The target was a glutaredoxin domain-containing protein: MPPFLKPNCENKMEFYMVYGITDCPACLRACALLMENEKEYVFVETDFSSTYRKQLKEQFKWNTFPIIVIIKEGGEEVIGGYTDLEYVIKKESIAPT

The starting antibody Fv, numbered sequentially along its heavy (H:) and light (L:) chains, was: VH: QVQLVQSGAEVKKPGSSVKVSCKASGGSLLFYIISWVRQAPGQGLEWMGGIRLIRLITNYAQKFQGRVTITADESTSTAYMELSSLRSEDTAVYYCARIQRLRSGEVIEVWGKGTTVTVSS VL: QSVLTQPPSVSAAPGQKVTISCSGSSSNIGSNSVSWYQQLPGTAPKLLIYDNNKRPSGIPDRFSGSKSGTSATLGITGLQTGDEADYYCGTSGSSSIPKIVFGGGTKLTVL

Co-folded model of the target and the binder:
Amino acid sequence: MPPFLKPNCENKMEFYMVYGITDCPACLRACALLMENEKEYVFVETDFSSTYRKQLKEQFKWNTFPIIVIIKEGGEEVIGGYTDLEYVIKKESIAPT
Amino acid sequence: QVQLVQSGAEVKKPGSSVKVSCKASGGSLLFYIISWVRQAPGQGLEWMGGIRLIRLITNYAQKFQGRVTITADESTSTAYMELSSLRSEDTAVYYCARIQRLRSGEVIEVWGKGTTVTVSS
Amino acid sequence: QSVLTQPPSVSAAPGQKVTISCSGSSSNIGSNSVSWYQQLPGTAPKLLIYDNNKRPSGIPDRFSGSKSGTSATLGITGLQTGDEADYYCGTSGSSSIPKIVFGGGTKLTVL
């Protein structure tokens, strides 16, 4: 079978949601870490709604920004903040597949 | 269907320690919190502490601070609770629970069947 | 002595409704989410209600929760003999490893 016609591509349908605010060094560091590791992410700017920010904190039970979630084929998992993302990324580097 | 398999019943002498294991069948614990709850005979539920596998962060109930140690081994998908300086009032069933919060906000909790620890002289 | 106060027992006939109260303070129920747990005889606890009034998948809608001020209530309608169990309220905070505080428990008897 030719390599470009694999029946089940190694599909890493994963991306990250970074819920954050502007003027947030940890939010910037999270996005930079994801870019450096060639991860897809969406930054959700929440500056415009204090109500939405309160809802997010309650929904995820996380009191600080950024709030980071990985979305992948097996489900959606709450990571936490930047230092939690760093931990998770380093774990994947040790087992890169 | 995830199951939490706990280690078997133990009989211990006062002053000793016990280490109870809690293994998740069929999966990694990385994204979960493992909580430890005990129940003495005829008594209510009592939270002892928990561990978040991301960064292995622990939190303990004040009553057990200094006597309880909660750890996890990600390679074996197993969490552990060790209680030292055992007394007769530590006789109880010890439960582990795996807690997950989804992006939707939905909470999924799975409980082990419990481990009976008897402390007698 | 539990920080969260529940009646020690309640009873009602099959098909009826019962409520179980959980009283606390501003520092626990007033500030945190409330959960409810069912413990059938000889089994591990099971989550019935989380985040004050939400049901996990698989919990029938005859179980309900509410929170007002420093008090929470579990409601059970259409009582069945299989509902005979111990019921616990609990609070948990919003930290990465929330501390959990349980109530003393309520024995429900279905007569």

All structures and mutation effects described here came from computational prediction, not from measurement.

## Candidate 1

H:R55Q/H:R103E/L:S95T replaced two arginines and a serine that grazed target Lys61. H:Arg55 had lain against the target helix at Thr83, Asp84 and Tyr87, forming a salt bridge with Asp84. H:Arg103 had paired with target Glu76, hydrogen-bonded to Tyr19 and Gln59, and packed against Phe60, Val69 and Ile71.

Relative to the starting design, the first reference, the combination was computed to be strongly unfavorable. No reliable pose emerged, perhaps because both salt bridges were removed and an acid was introduced near Glu76.

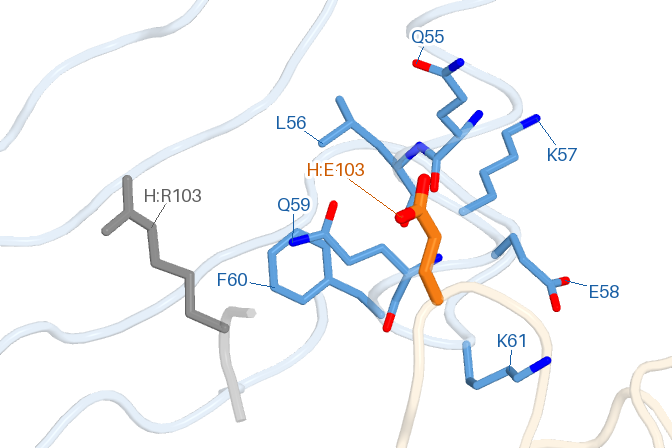
H:R103E is overlaid on the reference pose near target Gln59, Phe60 and Lys61, with the old side chain gray, the new one orange and target residues blue. Dashes in these pictures mark polar contacts in a single prediction; the description keeps to bonds found in a majority of the models.

## Candidate 2

H:R55K/H:R103K/L:S94G exchanged the same arginines, the partners of target Asp84 and Glu76, for lysines. L:Ser94 had only brushed target Asn63.

This set was computed to be highly unfavorable, leaving the binding mode uncertain. Preserving charge was not enough here. Arginine's flat guanidinium group may have offered packing and hydrogen bonds that lysine could not, although no mutation was tested alone.

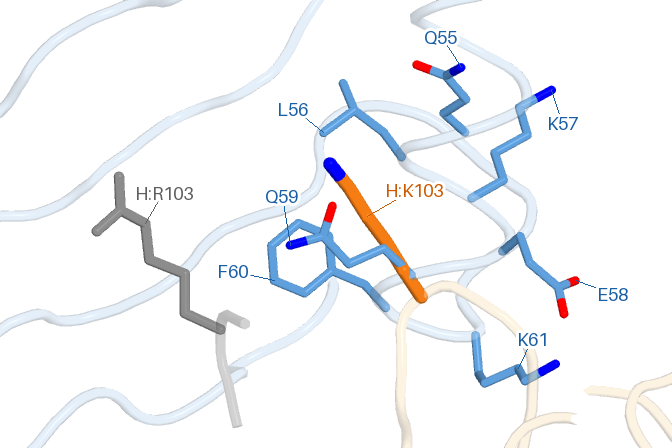
H:R103K is overlaid on the reference pose near target Gln59, Phe60 and Lys61.

## Candidate 3

H:L53R altered a CDR-H2 leucine that had made marginal contact with target Tyr87.

On its own, it was computed to be very unfavorable, and the model found no dependable pose. So faint a contact did not explain the result; the leucine may have supported the loop's shape.

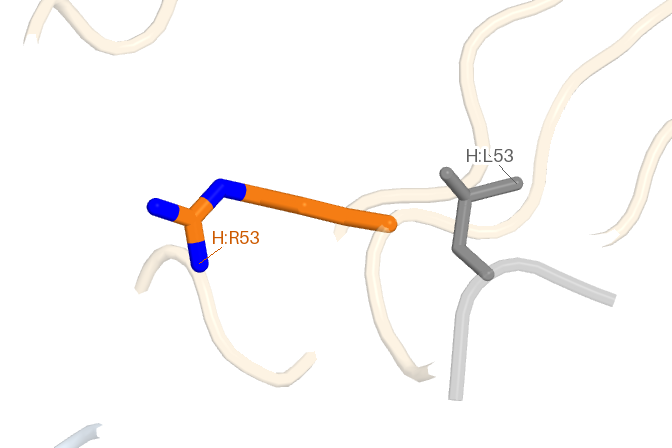
H:L53R is shown with no target residue close enough to draw.

## Candidate 4

H:F31Q changed a CDR-H1 ring that had rested on target strand residues Ile70, Glu77 and Ile79 and helix residue Val88.

The substitution was computed to be strongly unfavorable, with no convincing complex. Flexible, polar glutamine probably could not cover this largely hydrophobic patch as a broad aromatic ring had.

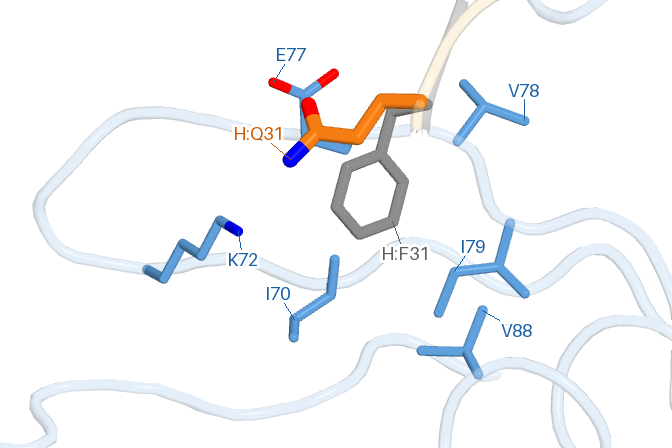
H:F31Q is overlaid on the reference pose among target Ile70, Glu77, Ile79 and Val88.

## Candidate 5

In H:I54V/H:R101N/L:S94Y, the original isoleucine had nestled among target Ile79, Asp84, Tyr87 and Val88. H:Arg101 had leaned on target Phe60 and Lys61, despite sharing the lysine's charge, and L:Ser94 had skimmed Asn63.

Together these were computed to be markedly unfavorable, and the pose became uncertain. Lost packing from the two shorter side chains may have outweighed any relief of repulsion, but the added tyrosine could also have been responsible.

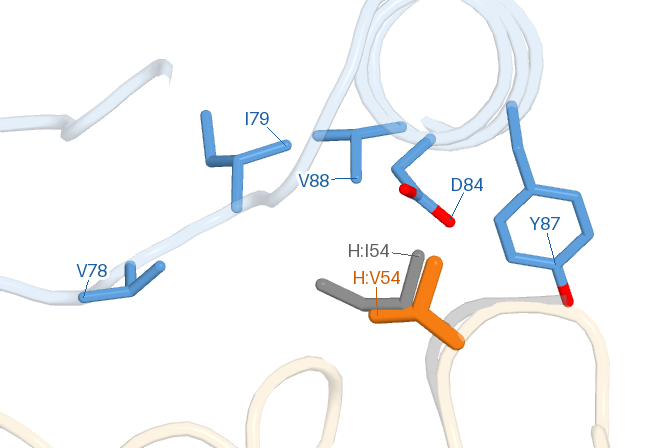
H:I54V is shown beside target Ile79, Asp84, Tyr87 and Val88.

## Candidate 6

H:F31K/H:I54K/L:S94V put lysines in place of two residues that had shared target Ile79 and Val88, and again changed the serine near Asn63.

The result was computed to be deeply unfavorable, without a trustworthy pose. Burying charges against hydrophobic side chains costs them their contact with water, a plausible cause here.

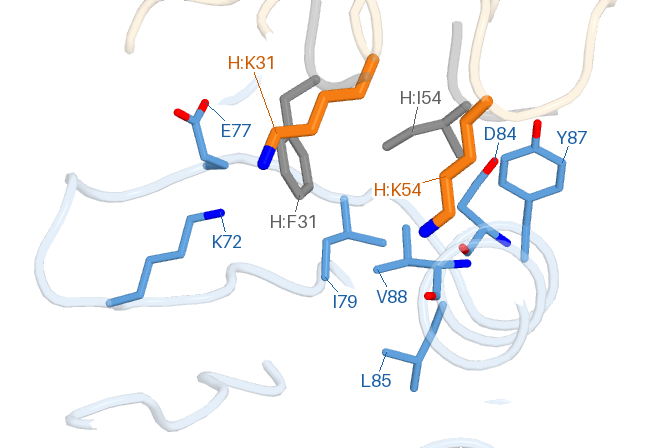
H:F31K and H:I54K are overlaid on the reference pose near target Ile79, Asp84, Tyr87 and Val88.

## Candidate 7

H:E109T replaced a CDR-H3 glutamate that had no persistent contact with the target.

It was computed to be favorable and became the reference. The threonine made no steady contact either, but H:Arg98 gained a salt bridge with target Glu77. Meanwhile, H:Gln100 lost its hydrogen bond to Glu77, and H:Arg103 stopped packing on Phe60 and Glu76. The effect seemed indirect: removing a nearby negative charge may have freed H:Arg98 to engage the target.

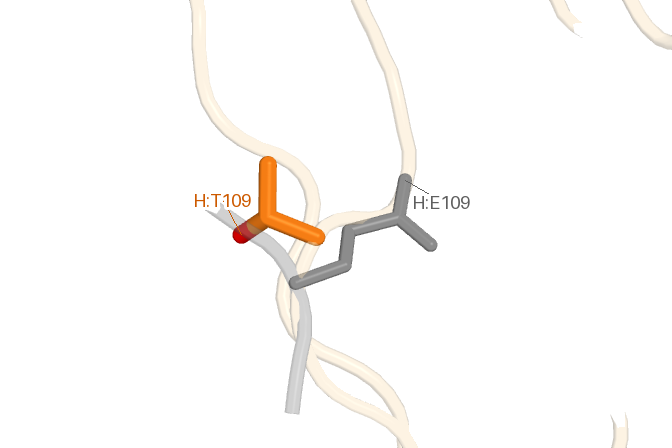
H:E109T is shown with the old binder overlaid on the new pose and no target residue close enough to draw.

## Candidate 8

H:L30Y/H:F31G/H:L56V was made on this new reference. H:Leu30 had packed against target Tyr87 and Lys91, H:Phe31 had covered the patch around Ile79, and H:Leu56 had grazed Tyr87.

The trio was computed to be severely unfavorable and gave no reliable pose. Glycine would have left the patch uncovered, consistent with candidate 4, though the other mutations may have contributed.

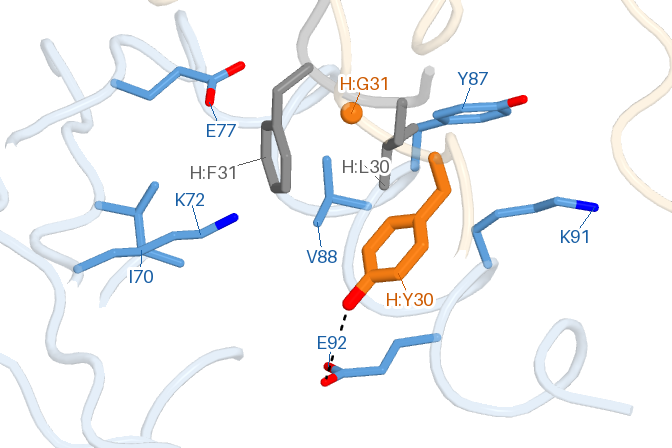
H:L30Y and H:F31G are shown near target Ile70, Glu77, Tyr87, Val88 and Lys91.

## Candidate 9

H:F31H/H:R101E/H:R103D changed the ring over target Ile79 and reversed two charges. In the reference, H:Arg101 had packed on target Phe60, Lys61 and Val78, and H:Arg103 on Gln59.

These mutations were computed to be strongly unfavorable, with the docking unresolved. Histidine's smaller, more polar ring may have suited the patch poorly, and the new acids may have been repelled by target Glu76 and Glu77.

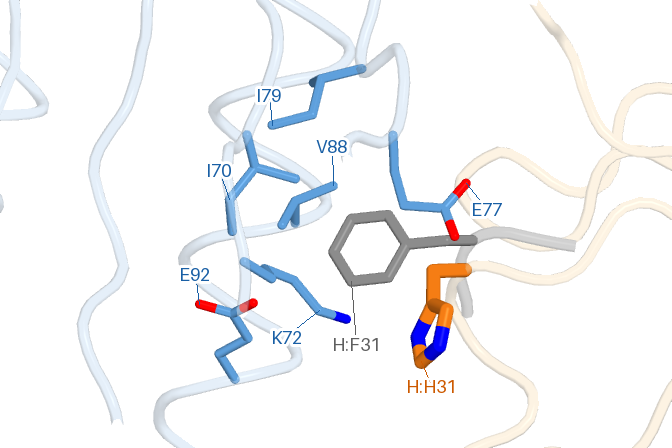
H:F31H is overlaid on the reference pose among target Ile70, Glu77, Ile79 and Val88.

## Candidate 10

H:L30Y/H:R55S/H:L102I involved the leucine against target Tyr87 and Lys91, the arginine paired with Asp84, and a leucine that had just reached Gln59.

This combination, too, was computed to be very unfavorable, and no credible pose remained. Serine could not reproduce the arginine's reach or charge, while tyrosine may have crowded the target helix.

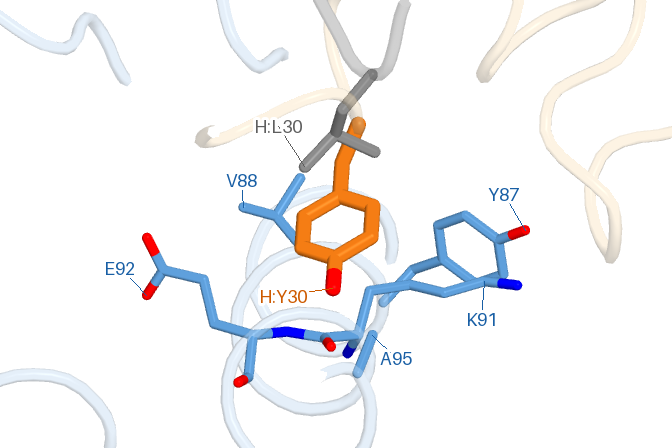
H:L30Y is shown beside target Tyr87, Val88, Lys91 and Glu92.

## Candidate 11

H:L30V/H:R52K/L:S31A shortened the leucine on target Tyr87 and Lys91 and changed a serine that had brushed Glu58 and Lys61. H:Arg52 had packed on target Trp62, hydrogen-bonded to the Ile79 backbone and formed a salt bridge with Asp84.

The set was computed to be strongly unfavorable, although a pose survived. H:Val30 kept the leucine's contacts and added Val88, while L:Ala31 made no steady contact. H:Lys52 merely grazed Trp62 and Ile79, and H:Arg55 lost its packing on Asp84. New contacts from H:Ile54 to Tyr87 and from H:Gln100 to Glu76 and Glu77 did not compensate. Losing the network around H:Arg52 was the likeliest cause.

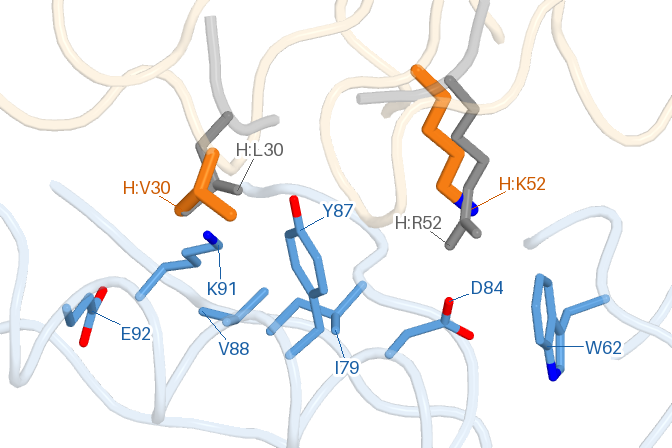
H:L30V and H:R52K are shown with target Trp62, Ile79, Asp84, Tyr87 and Lys91.

## Candidate 12

In H:I57P/H:R103F/L:S31G, the isoleucine had lacked a steady target contact, the arginine had rested on target Gln59, and the serine had skimmed Glu58 and Lys61.

The changes were computed to be highly unfavorable, yielding no dependable complex. These few contacts explained little. Proline may have distorted CDR-H2, or the arginine may have mattered more than its packing suggested.

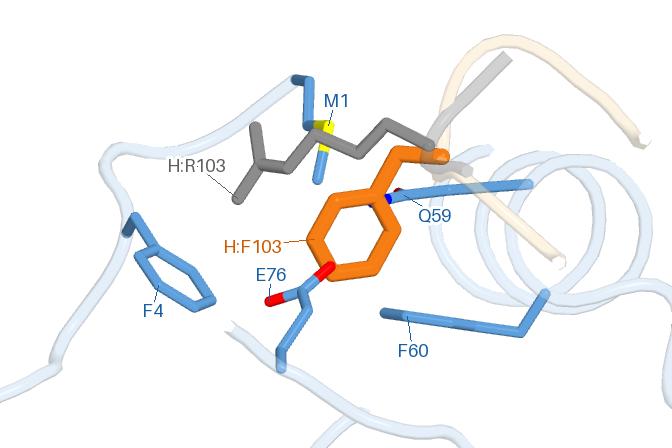
H:R103F is overlaid on the reference pose near target Gln59, Phe60 and Glu76.

## Candidate 13

H:F31L/H:R55I/H:E106L placed aliphatic residues at the ring over target Ile79, the arginine paired with Asp84, and a glutamate barely reaching Lys61.

The outcome was computed to be sharply unfavorable, again without a settled pose. Leucine may have covered less of the patch than phenylalanine, and isoleucine could not form a salt bridge, but their effects could not be separated.

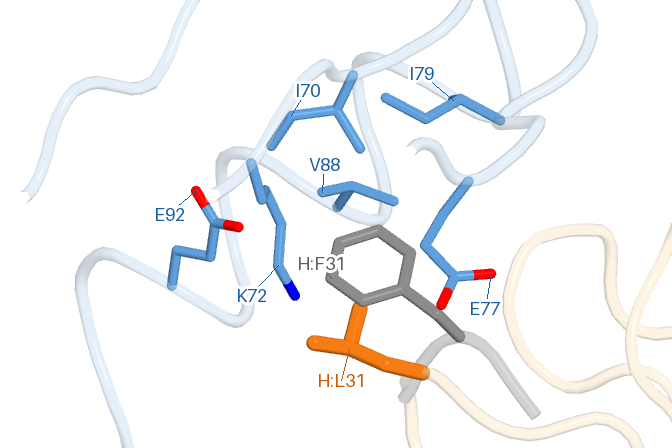
H:F31L is overlaid on the reference pose among target Ile70, Glu77, Ile79 and Val88.

## Candidate 14

H:F31Y/L:S96L/L:I97P added a hydroxyl to the ring on target Ile70, Glu77, Ile79 and Val88. Neither light-chain residue had made a lasting target contact.

The combination was computed to be favorable and became the reference, with H:E109T retained. H:Tyr31 kept the ring's packing and added a hydrogen bond to target Glu92. L:Leu96 packed on target Trp62, while L:Pro97 made no steady contact. Unlike the earlier replacements for H:Phe31, tyrosine preserved the six-membered aromatic ring. Either new contact could have helped, as could stiffening of CDR-L3 by proline.

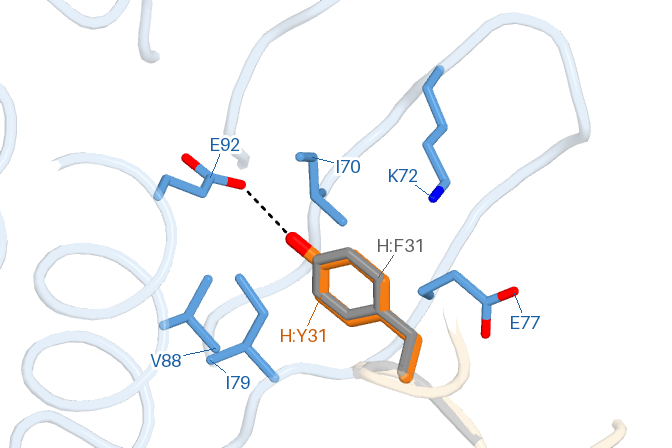
H:F31Y is shown among target Ile70, Glu77, Ile79, Val88 and Glu92.

## Candidate 15

H:R52H replaced the arginine that had linked target Trp62, the Ile79 backbone and Asp84.

This single mutation was computed to be strongly unfavorable, and no reliable pose was found. Histidine, shorter and mostly neutral, probably could not span these partners. Alongside the lysine in candidate 11, this suggested a need for the guanidinium group itself.

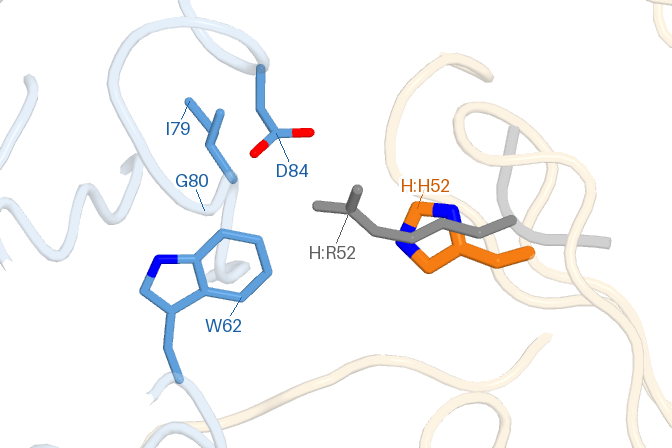
H:R52H is shown beside target Trp62, Ile79, Gly80 and Asp84.

## What the predictions favored

The best design was candidate 14, carrying H:F31Y/H:E109T/L:S96L/L:I97P. It was computed to be far more favorable than the start, with moderate confidence in its predicted interface.

Its sequence was: VH: QVQLVQSGAEVKKPGSSVKVSCKASGGSLLYYIISWVRQAPGQGLEWMGGIRLIRLITNYAQKFQGRVTITADESTSTAYMELSSLRSEDTAVYYCARIQRLRSGEVITVWGKGTTVTVSS VL: QSVLTQPPSVSAAPGQKVTISCSGSSSNIGSNSVSWYQQLPGTAPKLLIYDNNKRPSGIPDRFSGSKSGTSATLGITGLQTGDEADYYCGTSGSSLPPKIVFGGGTKLTVL

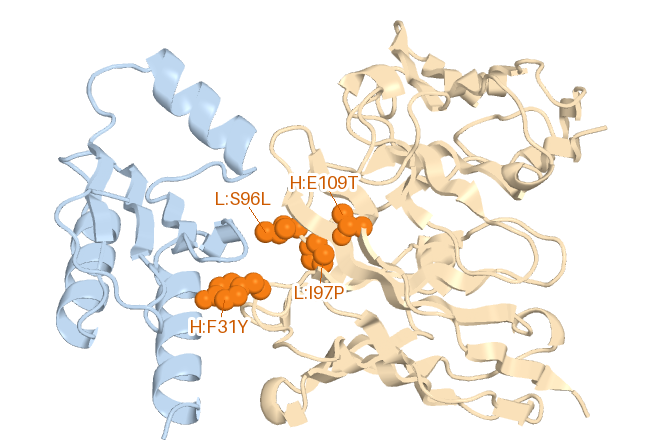
The whole final complex is shown with the target pale blue, the binder pale orange and side chains differing from the start as orange spheres.

The predictions favored hydrophobic cover where the target's strands met its helix: a six-membered aromatic ring at H:31 over Ile70, Ile79 and Val88, with H:Ile54 alongside and H:Leu30 on Tyr87. Tyrosine at H:31 also reached target Glu92, and L:Leu96 added packing on Trp62, though neither was tested alone.

Around this core, they favored arginines facing target acids: H:Arg52 and H:Arg55 at Asp84, and H:Arg98 at Glu77, apparently helped by neutral threonine at H:109. H:Arg101 and H:Arg103 lay along target Gln59 to Lys61, while framework H:Glu74, never varied, engaged Tyr87 and Lys91.

The clearest changes to avoid were glutamine at H:31, histidine at H:52 and arginine at H:53, each computed to be strongly unfavorable alone. Combined mutations also argued, less directly, against charges on the hydrophobic patch and against replacing the interface arginines, even with lysine.